Fitting a helical minibinder to a DUF892 family protein

How does a small protein grip a surface where greasy side chains lie among acids and amides? Covering the greasy groups pays, but polar groups stripped of water need new partners. This site on a DUF892 family protein sets that problem for a two-helix binder of 65 residues. All structures and effects here come from comparing computed models, not from measurement.

The target: MNLNIYLGLLHKGEQTLADSFRQVAEGHGAEPDVHFLCQTLAKQCDHHEELLAPLAERYGEDGSDDEPERLHADGLSETRGGPVGLLRDLQDLYLLATLVDATWTVVEQAGSALRDKELLSAVEKCQAETQQQISWLKTRMKQAAPQALLVAE

The starting binder: SEERKRELRKAKRRLATLEKKFAPSVPVTFDLNAKGVIDPETASKILSAQAKQIQEAEKRVAELQ

This is the structural model for those sequences.
């Protein structure tokens, strides 16, 4: 059974996304919506990790660092300055959140085949929140783009 | 003086930048609160921090006029 590998990818993905939301919040204090909302979204990711913990134990996820590099994006180690820097940081968050969303979609298929109600309940709650994160990130990139691409130096 | 005129133009540009940046954030912030993504306290923090930046920029423009 390879479900444990994808639960590990999902756990690491949510952790990386939470850390990246926090880095962006700290790096963009001049953007109050980014600063405060990213703190809230990071807490959502923390809660997703909490919901994953008993499922990971059930399916033998051991918390190893054996995730294939090609199946996840690296998190942010620091943020970028200026309007283009903000746009790039939002794009990186969008890509990470999209990877997490795709991983939830794959795990959902396994949960349906297994008829695991606890797993499917976690998928429903967590993926809905991840999709809201993606939607806001897309909206915020649209708002940031004219200043970054046409006005800023 | 020319220095004061230059500082006034800089202050006016900053105010205009802040107004452009924060105006679309207001309806988005209310929408996120209505959807339950953020609570009223978080929404208030966002809006209050934005208003404070605008007020400081307005004060700077007024000082230079």
């Amino acid at each position: 059974m390879n479900l444990n590998i994808y639960l590990g990818l999902l756990h690491k993905g949510e952790q990386t996304l939470a850390d990246s939301f926090r880095q962006v919040a700290e790096g963009h204090g001049a953007e109050p919506d980014v600063h405060f909302l990213c703190q809230t979204l990071a807490k959502q990711c923390d809660h997703h990790e909490e919901l994953l913990a008993p499922l990971a134990e059930r399916y033998g996820e051991d918390g190893s660092d054996d995730e294939p590099e090609r199946l996840h994006a690296d998190g942010l180690s620091e943020t970028r300055g200026g309007p283009v820097g903000l746009l790039r940081d939002l794009q990186d968050l969008y890509l990470l959140a999209t990877l997490v969303d795709a991983t939830w979609t794959v795990v959902e298929q396994a949960g349906s085949a297994l008829r695991d109600k606890e797993l499917l309940s976690a998928v429903e709650k967590c993926q809905a929140e991840t999709q809201q994160q993606i939607s806001w990130l897309k909206t915020r990139m649209k708002q940031a783009a004219p200043q970054a691409l046409l006005v800023a130096e | 003086s020319e220095e004061r005129k230059r500082e006034l133009r800089k202050a006016k540009r900053r105010l205009a930048t802040l107004e452009k940046k924060f105006a679309p954030s207001v309806p988005v912030t209310f929408d996120l609160n209505a959807k339950g993504v953020i609570d009223p306290e978080t929404a208030s923090k966002i809006l209050s921090a934005q208003a404070k930046q605008i007020q400081e920029a307005e004060k700077r423009v007024a000082e230079l006029q």

Each variant makes its swaps in the incumbent, the best binder so far.

Q: Binder Phe22 rests on target Pro32, and Ile46 on target Pro32, Asp33 and Phe36. Is p.Phe22Tyr with p.Ile46Tyr positive, negative or null for affinity?

A: Strongly negative, the prediction says. No reliable bound arrangement emerges. Tyrosine may be too bulky at position 46, though the swaps cannot be separated.

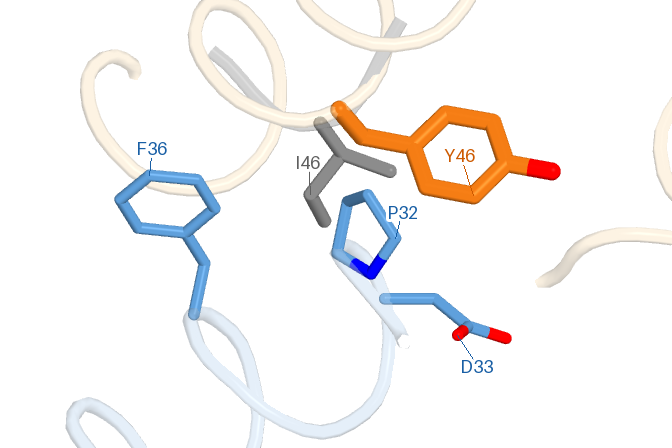
The p.Ile46Tyr swap on the earlier pose, old side chain gray and new orange, with target Pro32, Asp33 and Phe36 in blue. Throughout, dashed lines are the polar contacts of just the one model drawn; only those that persist from model to model count as bonds in the text.

Q: Binder Val37, in the loop, grazes target Leu37, Thr40, Leu41, Gln44 and Gln132, while Ile46 and Gln50 share target Pro32. Would p.Val37Met, p.Ile46Val and p.Gln50Ser be worth keeping?

A: No, predicted binding declines. Met37 gains a backbone hydrogen bond with target Gln44 and meets Gln132 and Gln133, Val46 adds target Leu37, and further contacts form elsewhere. Yet Ser50 hardly reaches Pro32, a loss that may outweigh those gains.

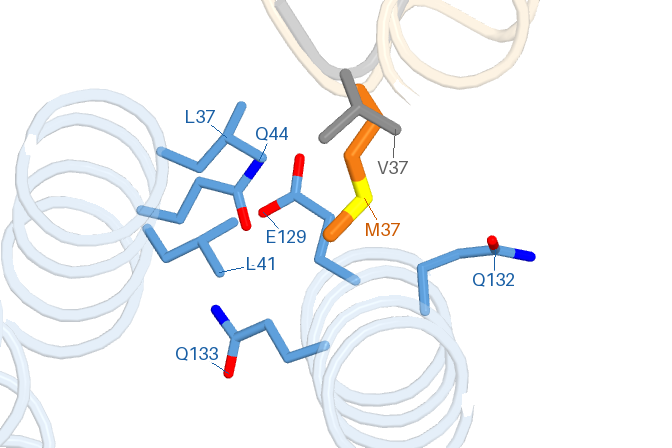
The p.Val37Met swap among target Leu37, Leu41, Gln44, Gln132 and Gln133.

Q: Binder Arg13, Ala23 and Glu58 have no lasting target partners. How do p.Arg13Gln, p.Ala23Ser and p.Glu58Ala affect recognition?

A: Modelled recognition suffers badly, and the binder's placement becomes uncertain. The contacts do not explain why.

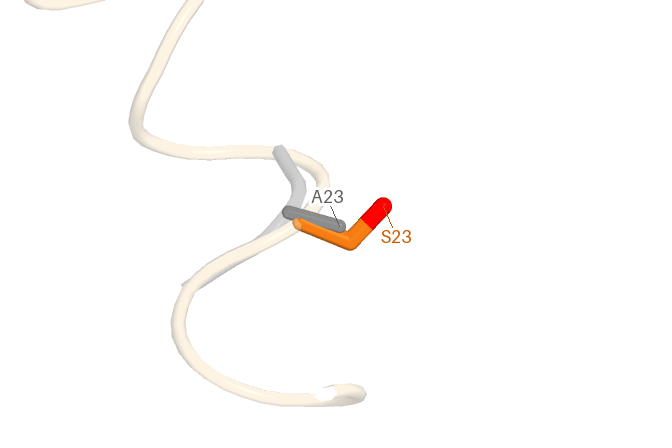
The p.Ala23Ser swap on the earlier pose, with no target residue near enough to draw.

Q: Binder Thr42 brushes target Phe36 and Thr40, and Gln53 hydrogen-bonds to the backbone of target Ala30. Would p.Thr42His with p.Gln53Ile improve on the incumbent?

A: No, a large predicted setback, with no dependable docking. Isoleucine's side chain cannot make that hydrogen bond, which may contribute.

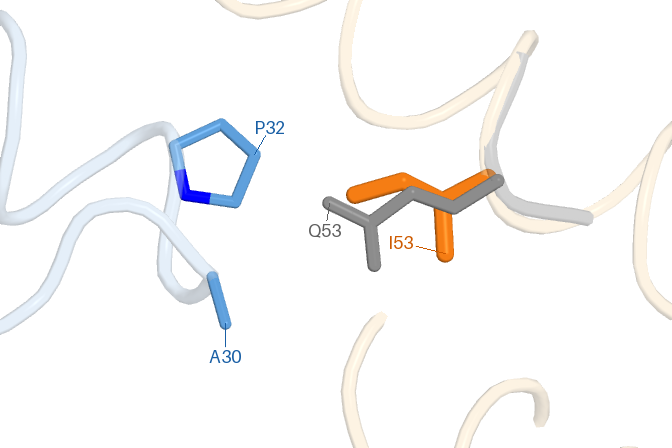
The p.Gln53Ile swap on the earlier pose, beside target Ala30 and Pro32.

Q: Binder Phe22, Leu32 and Ile38 lie against target Pro32, Leu37 and Thr40, respectively. Are p.Phe22Glu, p.Leu32Val and p.Ile38Asn likely to reinforce the interaction?

A: No, it is predicted to be severely undermined, leaving no clear complex. Shortening Leu32 and making position 38 polar plausibly remove useful nonpolar cover.

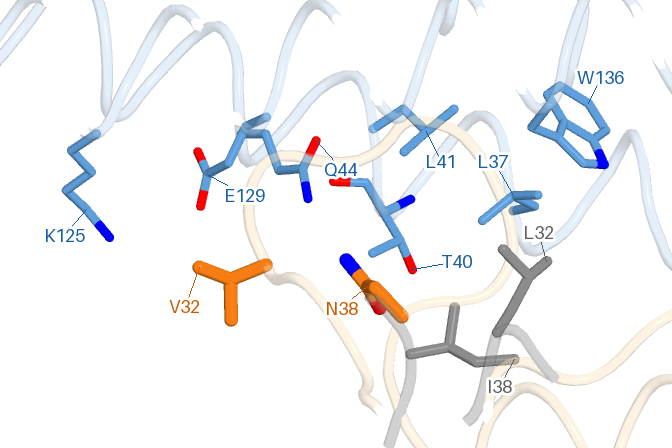
The p.Ile38Asn and p.Leu32Val swaps on the earlier pose, near target Leu37, Thr40 and Trp136.

Q: Binder Phe22, Ile46 and Gln50 surround target Pro32. How would you rate p.Phe22Val, p.Ile46Tyr and p.Gln50Arg for affinity?

A: Very negative in the model, which cannot place the binder with confidence. Tyrosine and arginine may crowd the proline.

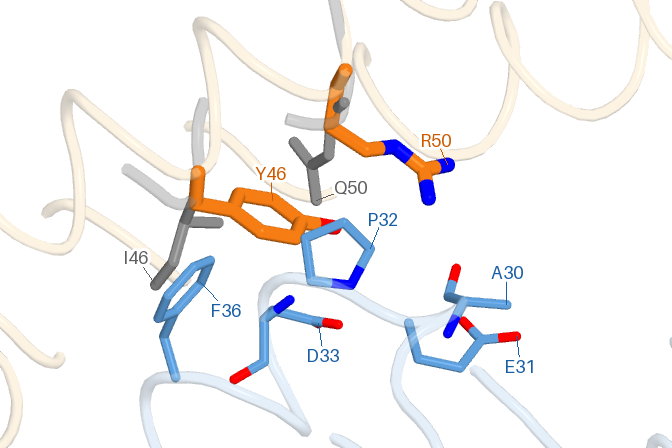
The p.Ile46Tyr and p.Gln50Arg swaps on the earlier pose, around target Glu31, Pro32, Asp33 and Phe36.

Q: Binder Ser25 skims target Asp33, while binder Asn33 has no steady partner. If we adopt p.Ser25Thr and p.Asn33Leu, are they worth keeping?

A: No, computed binding declines steeply, and no trustworthy arrangement remains. Such sparse contacts leave the loss unexplained.

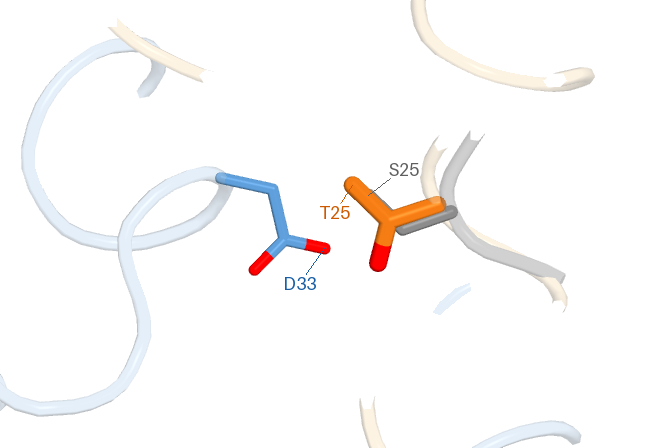
The p.Ser25Thr swap on the earlier pose, beside target Asp33.

Q: Binder Lys20 holds nothing steadily, and Thr42 lightly touches target Phe36 and Thr40. What do p.Lys20Arg and p.Thr42Val do to recognition?

A: Predicted recognition improves, and both swaps enter the incumbent. Arg20 hydrogen-bonds to target Gln147, while Val42 keeps the same light touch. Arginine's reach and multiple donors may explain the gain, although valine could contribute.

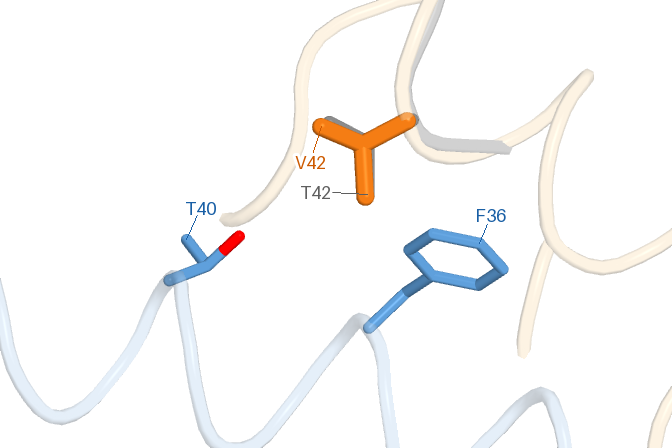
The p.Thr42Val swap beside target Phe36 and Thr40.

Q: Binder Lys21 forms a salt bridge with target Glu31. Val28 grazes target Trp136 and Thr139, as Val42 does Phe36 and Thr40. Would p.Lys21Tyr, p.Val28Ile and p.Val42Met improve our hit?

A: No, a predicted setback. Tyr21, Ile28 and Met42 settle against target Gln143, Thr139 and Phe36, respectively. The salt bridge goes, however, and binder Phe22 and Ile46 lose their hold on Pro32, apparently a poor trade.

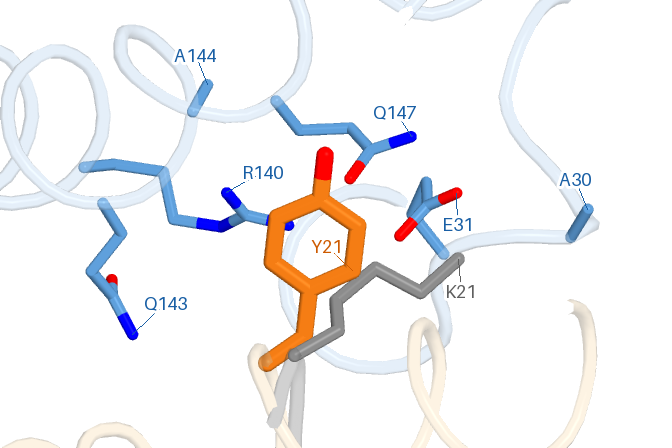
The p.Lys21Tyr swap near target Glu31, Arg140, Gln143 and Gln147.

Q: Binder Arg20 bonds to target Gln147, and Phe22 leans on target Pro32. Is the interaction reinforced by p.Arg20Met with p.Phe22Ala?

A: No, it is greatly undermined in the model, with no settled binding geometry. Methionine cannot replace arginine's hydrogen bond, which is one possible cause.

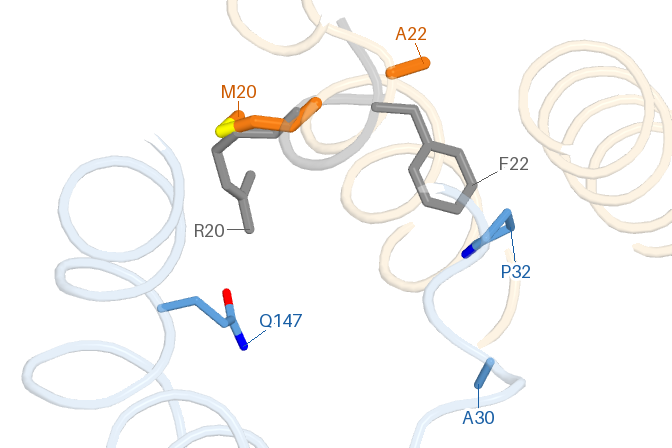
The p.Phe22Ala and p.Arg20Met swaps on the earlier pose, with target Ala30, Pro32 and Gln147.

Q: In this incumbent, Arg20 and Ser25 hydrogen-bond to target Gln147 and Asp33, and Val28 skims target Trp136 and Thr139. Are p.Arg20Ser, p.Ser25Lys and p.Val28Phe positive, negative or null?

A: Strongly negative for expected affinity, and the docking is unreliable. Both hydrogen bonds may be disrupted, and phenylalanine may not fit.

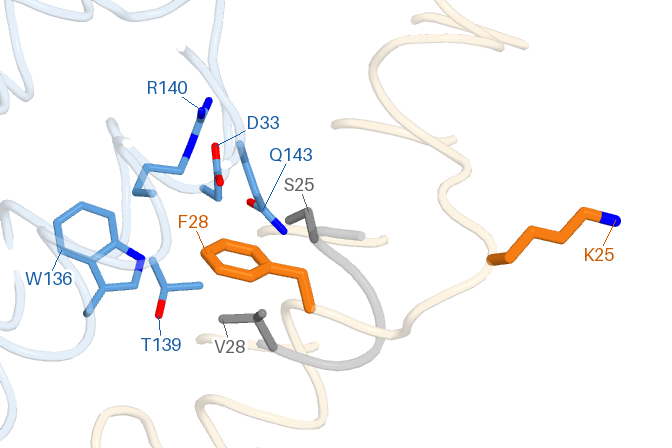
The p.Val28Phe and p.Ser25Lys swaps near target Asp33, Trp136, Thr139 and Gln143.

Q: Binder Ile38 covers target Thr40, and Gln53 bonds to the backbone of target Ala30. Would p.Ile38Tyr and p.Gln53Ala earn their place?

A: No, predicted binding falls sharply, without a credible complex. Alanine gives up the bonding amide, and tyrosine may sit awkwardly in the loop.

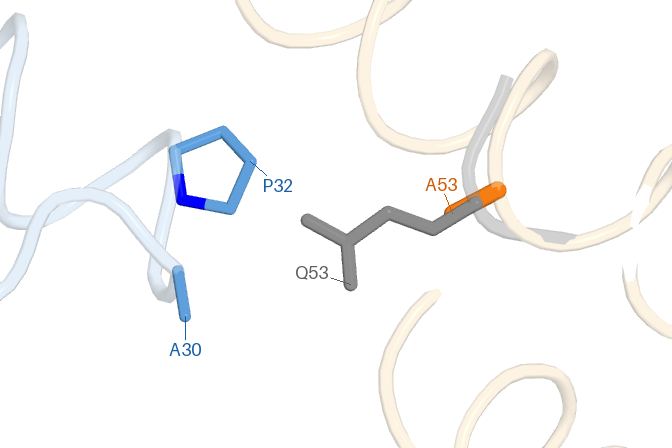
The p.Gln53Ala swap on the earlier pose, with target Ala30 and Pro32.

Q: Binder Phe22 and Ile46 meet target Pro32, while Val37 lies loosely near target Thr40 and its neighbours. How does recognition respond to p.Phe22Met, p.Val37Arg and p.Ile46Val?

A: It suffers greatly in the prediction, and the binder finds no definite seat. Both variants carrying Val46 lose, hinting that isoleucine's extra carbon matters, but neither isolates it.

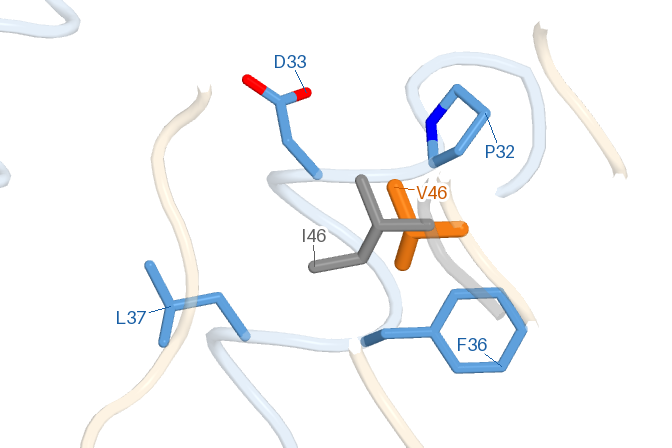
The p.Ile46Val swap on the earlier pose, against target Pro32, Asp33, Phe36 and Leu37.

Q: Binder Val28 brushes target Trp136 and Thr139, Lys45 lies on target Phe36, and Gln55 has no regular partner. Would p.Val28Thr, p.Lys45Ala and p.Gln55Ala beat the incumbent?

A: No, a computed setback. Thr28 just reaches target Trp136 and Gln143, and Ala55 stays unengaged. Ala45 still meets Phe36, but probably covers less of the ring than lysine's long chain does.

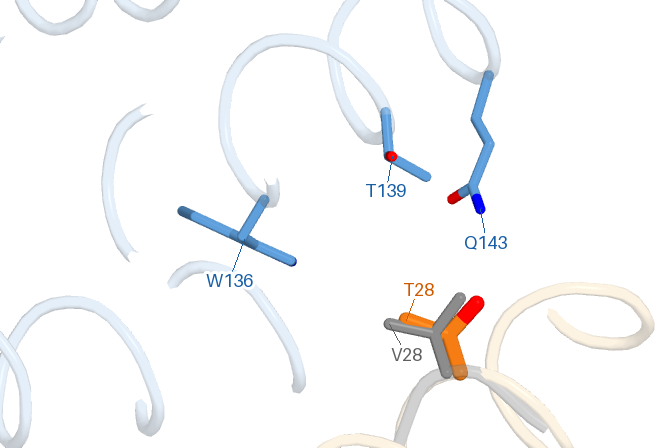
The p.Val28Thr swap near target Trp136, Thr139 and Gln143.

Q: Binder Leu32 presses on target Leu37, Val42 grazes target Phe36 and Thr40, and Gln50 meets target Pro32. Might p.Leu32Ile, p.Val42Ile and p.Gln50Arg reinforce the interaction?

A: No, the model has it badly undermined, with no secure placement. Arg50 is again a suspect, and branching near the backbone may also disturb the helices.

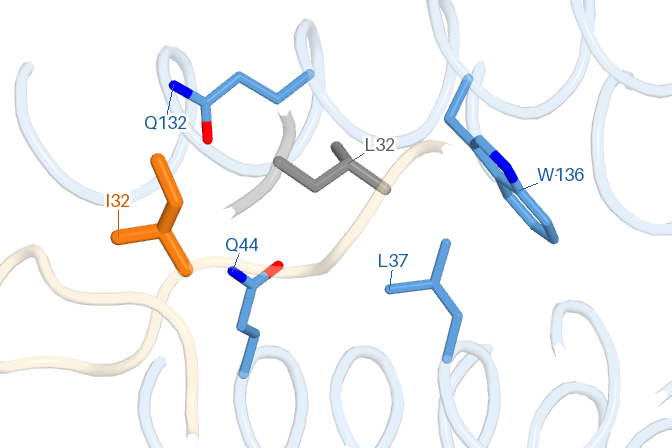
The p.Leu32Ile swap on the earlier pose, among target Leu37, Gln44, Gln132 and Trp136.

Q: Binder Val42 skims target Phe36 and Thr40, Ala49 sits on target Pro32, and Gln53 bonds to target Ala30. How do you rate p.Val42Leu, p.Ala49Gly and p.Gln53Ile?

A: Strongly negative for predicted affinity. Leu42 engages Phe36 and Thr40, and Ile53 meets Pro32, but Gly49 scarcely reaches it and the Ala30 bond disappears. Binder Lys21, Phe22 and Ile38 also lose packing, suggesting that the whole interface shifts.

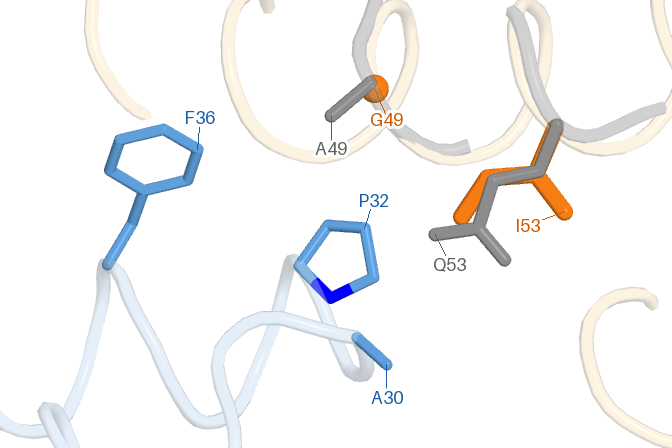
The p.Gln53Ile and p.Ala49Gly swaps with target Ala30, Pro32 and Phe36.

Q: Binder Val28 lightly touches target Trp136 and Thr139, and Lys45 rests on target Phe36. Are p.Val28Thr and p.Lys45Gln worth adopting?

A: No, modelled binding declines, although Thr28 hydrogen-bonds to target Gln143 and Gln45 still meets Phe36. Perhaps the new bond does not repay the cost of taking polar groups out of water.

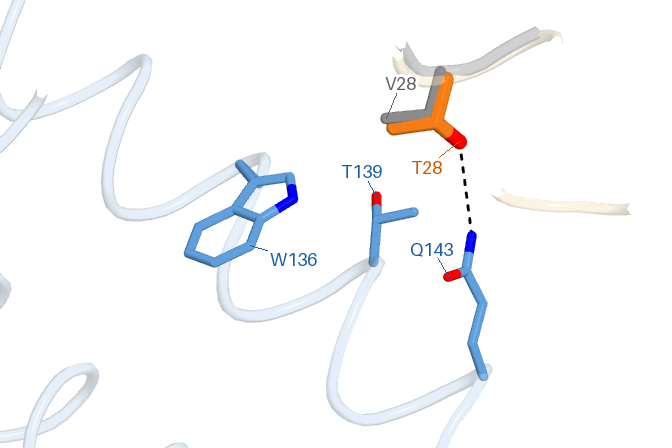
The p.Val28Thr swap alongside target Trp136, Thr139 and Gln143.

Q: Binder Phe22 lies against target Pro32, Pro24 against target Gln143, and Lys59 has no steady partner. What happens to recognition with p.Phe22Lys, p.Pro24Leu and p.Lys59Glu?

A: Predicted recognition improves greatly, and all three swaps are kept. Leu24 rests on Gln143 and adds a backbone hydrogen bond with it. Lys22 and Glu59 hold nothing steadily, and binder Lys21 loses packing on target Glu31 but keeps the salt bridge. Replacing proline frees a backbone NH and may relax the helix, a plausible cause that no variant isolates.

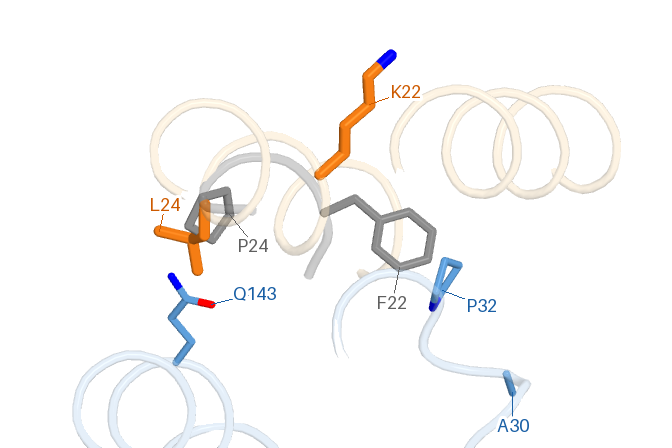
The p.Pro24Leu and p.Phe22Lys swaps with target Ala30, Pro32 and Gln143.

This last variant is the best overall, predicted to bind far better than the start. It carries p.Lys20Arg, p.Phe22Lys, p.Pro24Leu, p.Thr42Val and p.Lys59Glu.

Its sequence: SEERKRELRKAKRRLATLERKKALSVPVTFDLNAKGVIDPEVASKILSAQAKQIQEAEERVAELQ

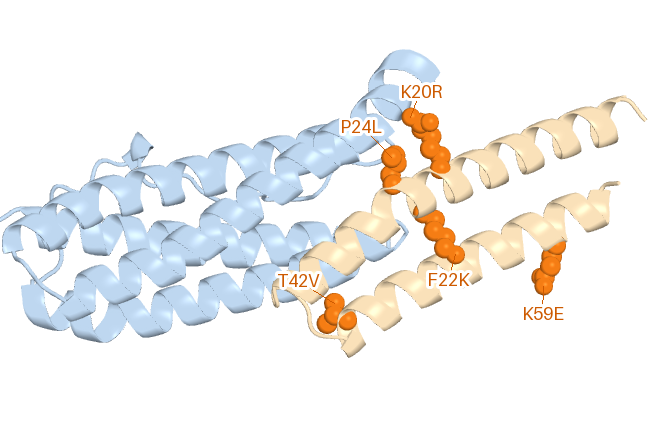
The final complex, target pale blue and binder pale orange, with side chains that differ from the start as orange spheres.

So what does this target want? The predictions favor close cover of its Pro32 and Phe36 by the binder's second helix: branched, nonpolar Ile46, small Ala49, and the longer chains of Lys45 and Gln50. Aliphatic binder Leu32 and Ile38 extend that cover over target Leu37 and Thr40.

Around this patch, they favor matched polar partners: binder Lys21 for target Glu31, Gln53 for the backbone of target Ala30, and Leu24 with its backbone bond to target Gln143. Binder Arg20 accompanies a gain, though its bond to target Gln147 is not among the final contacts, and position 22 needs no aromatic ring in the final design.

They disfavor variants with tyrosine at binder position 46, arginine at 50, threonine at 28, or no amide at 53. Since those swaps always come with others, the warnings are tentative. Above all, they discourage buying new contacts at the expense of the second helix's fit around target Pro32.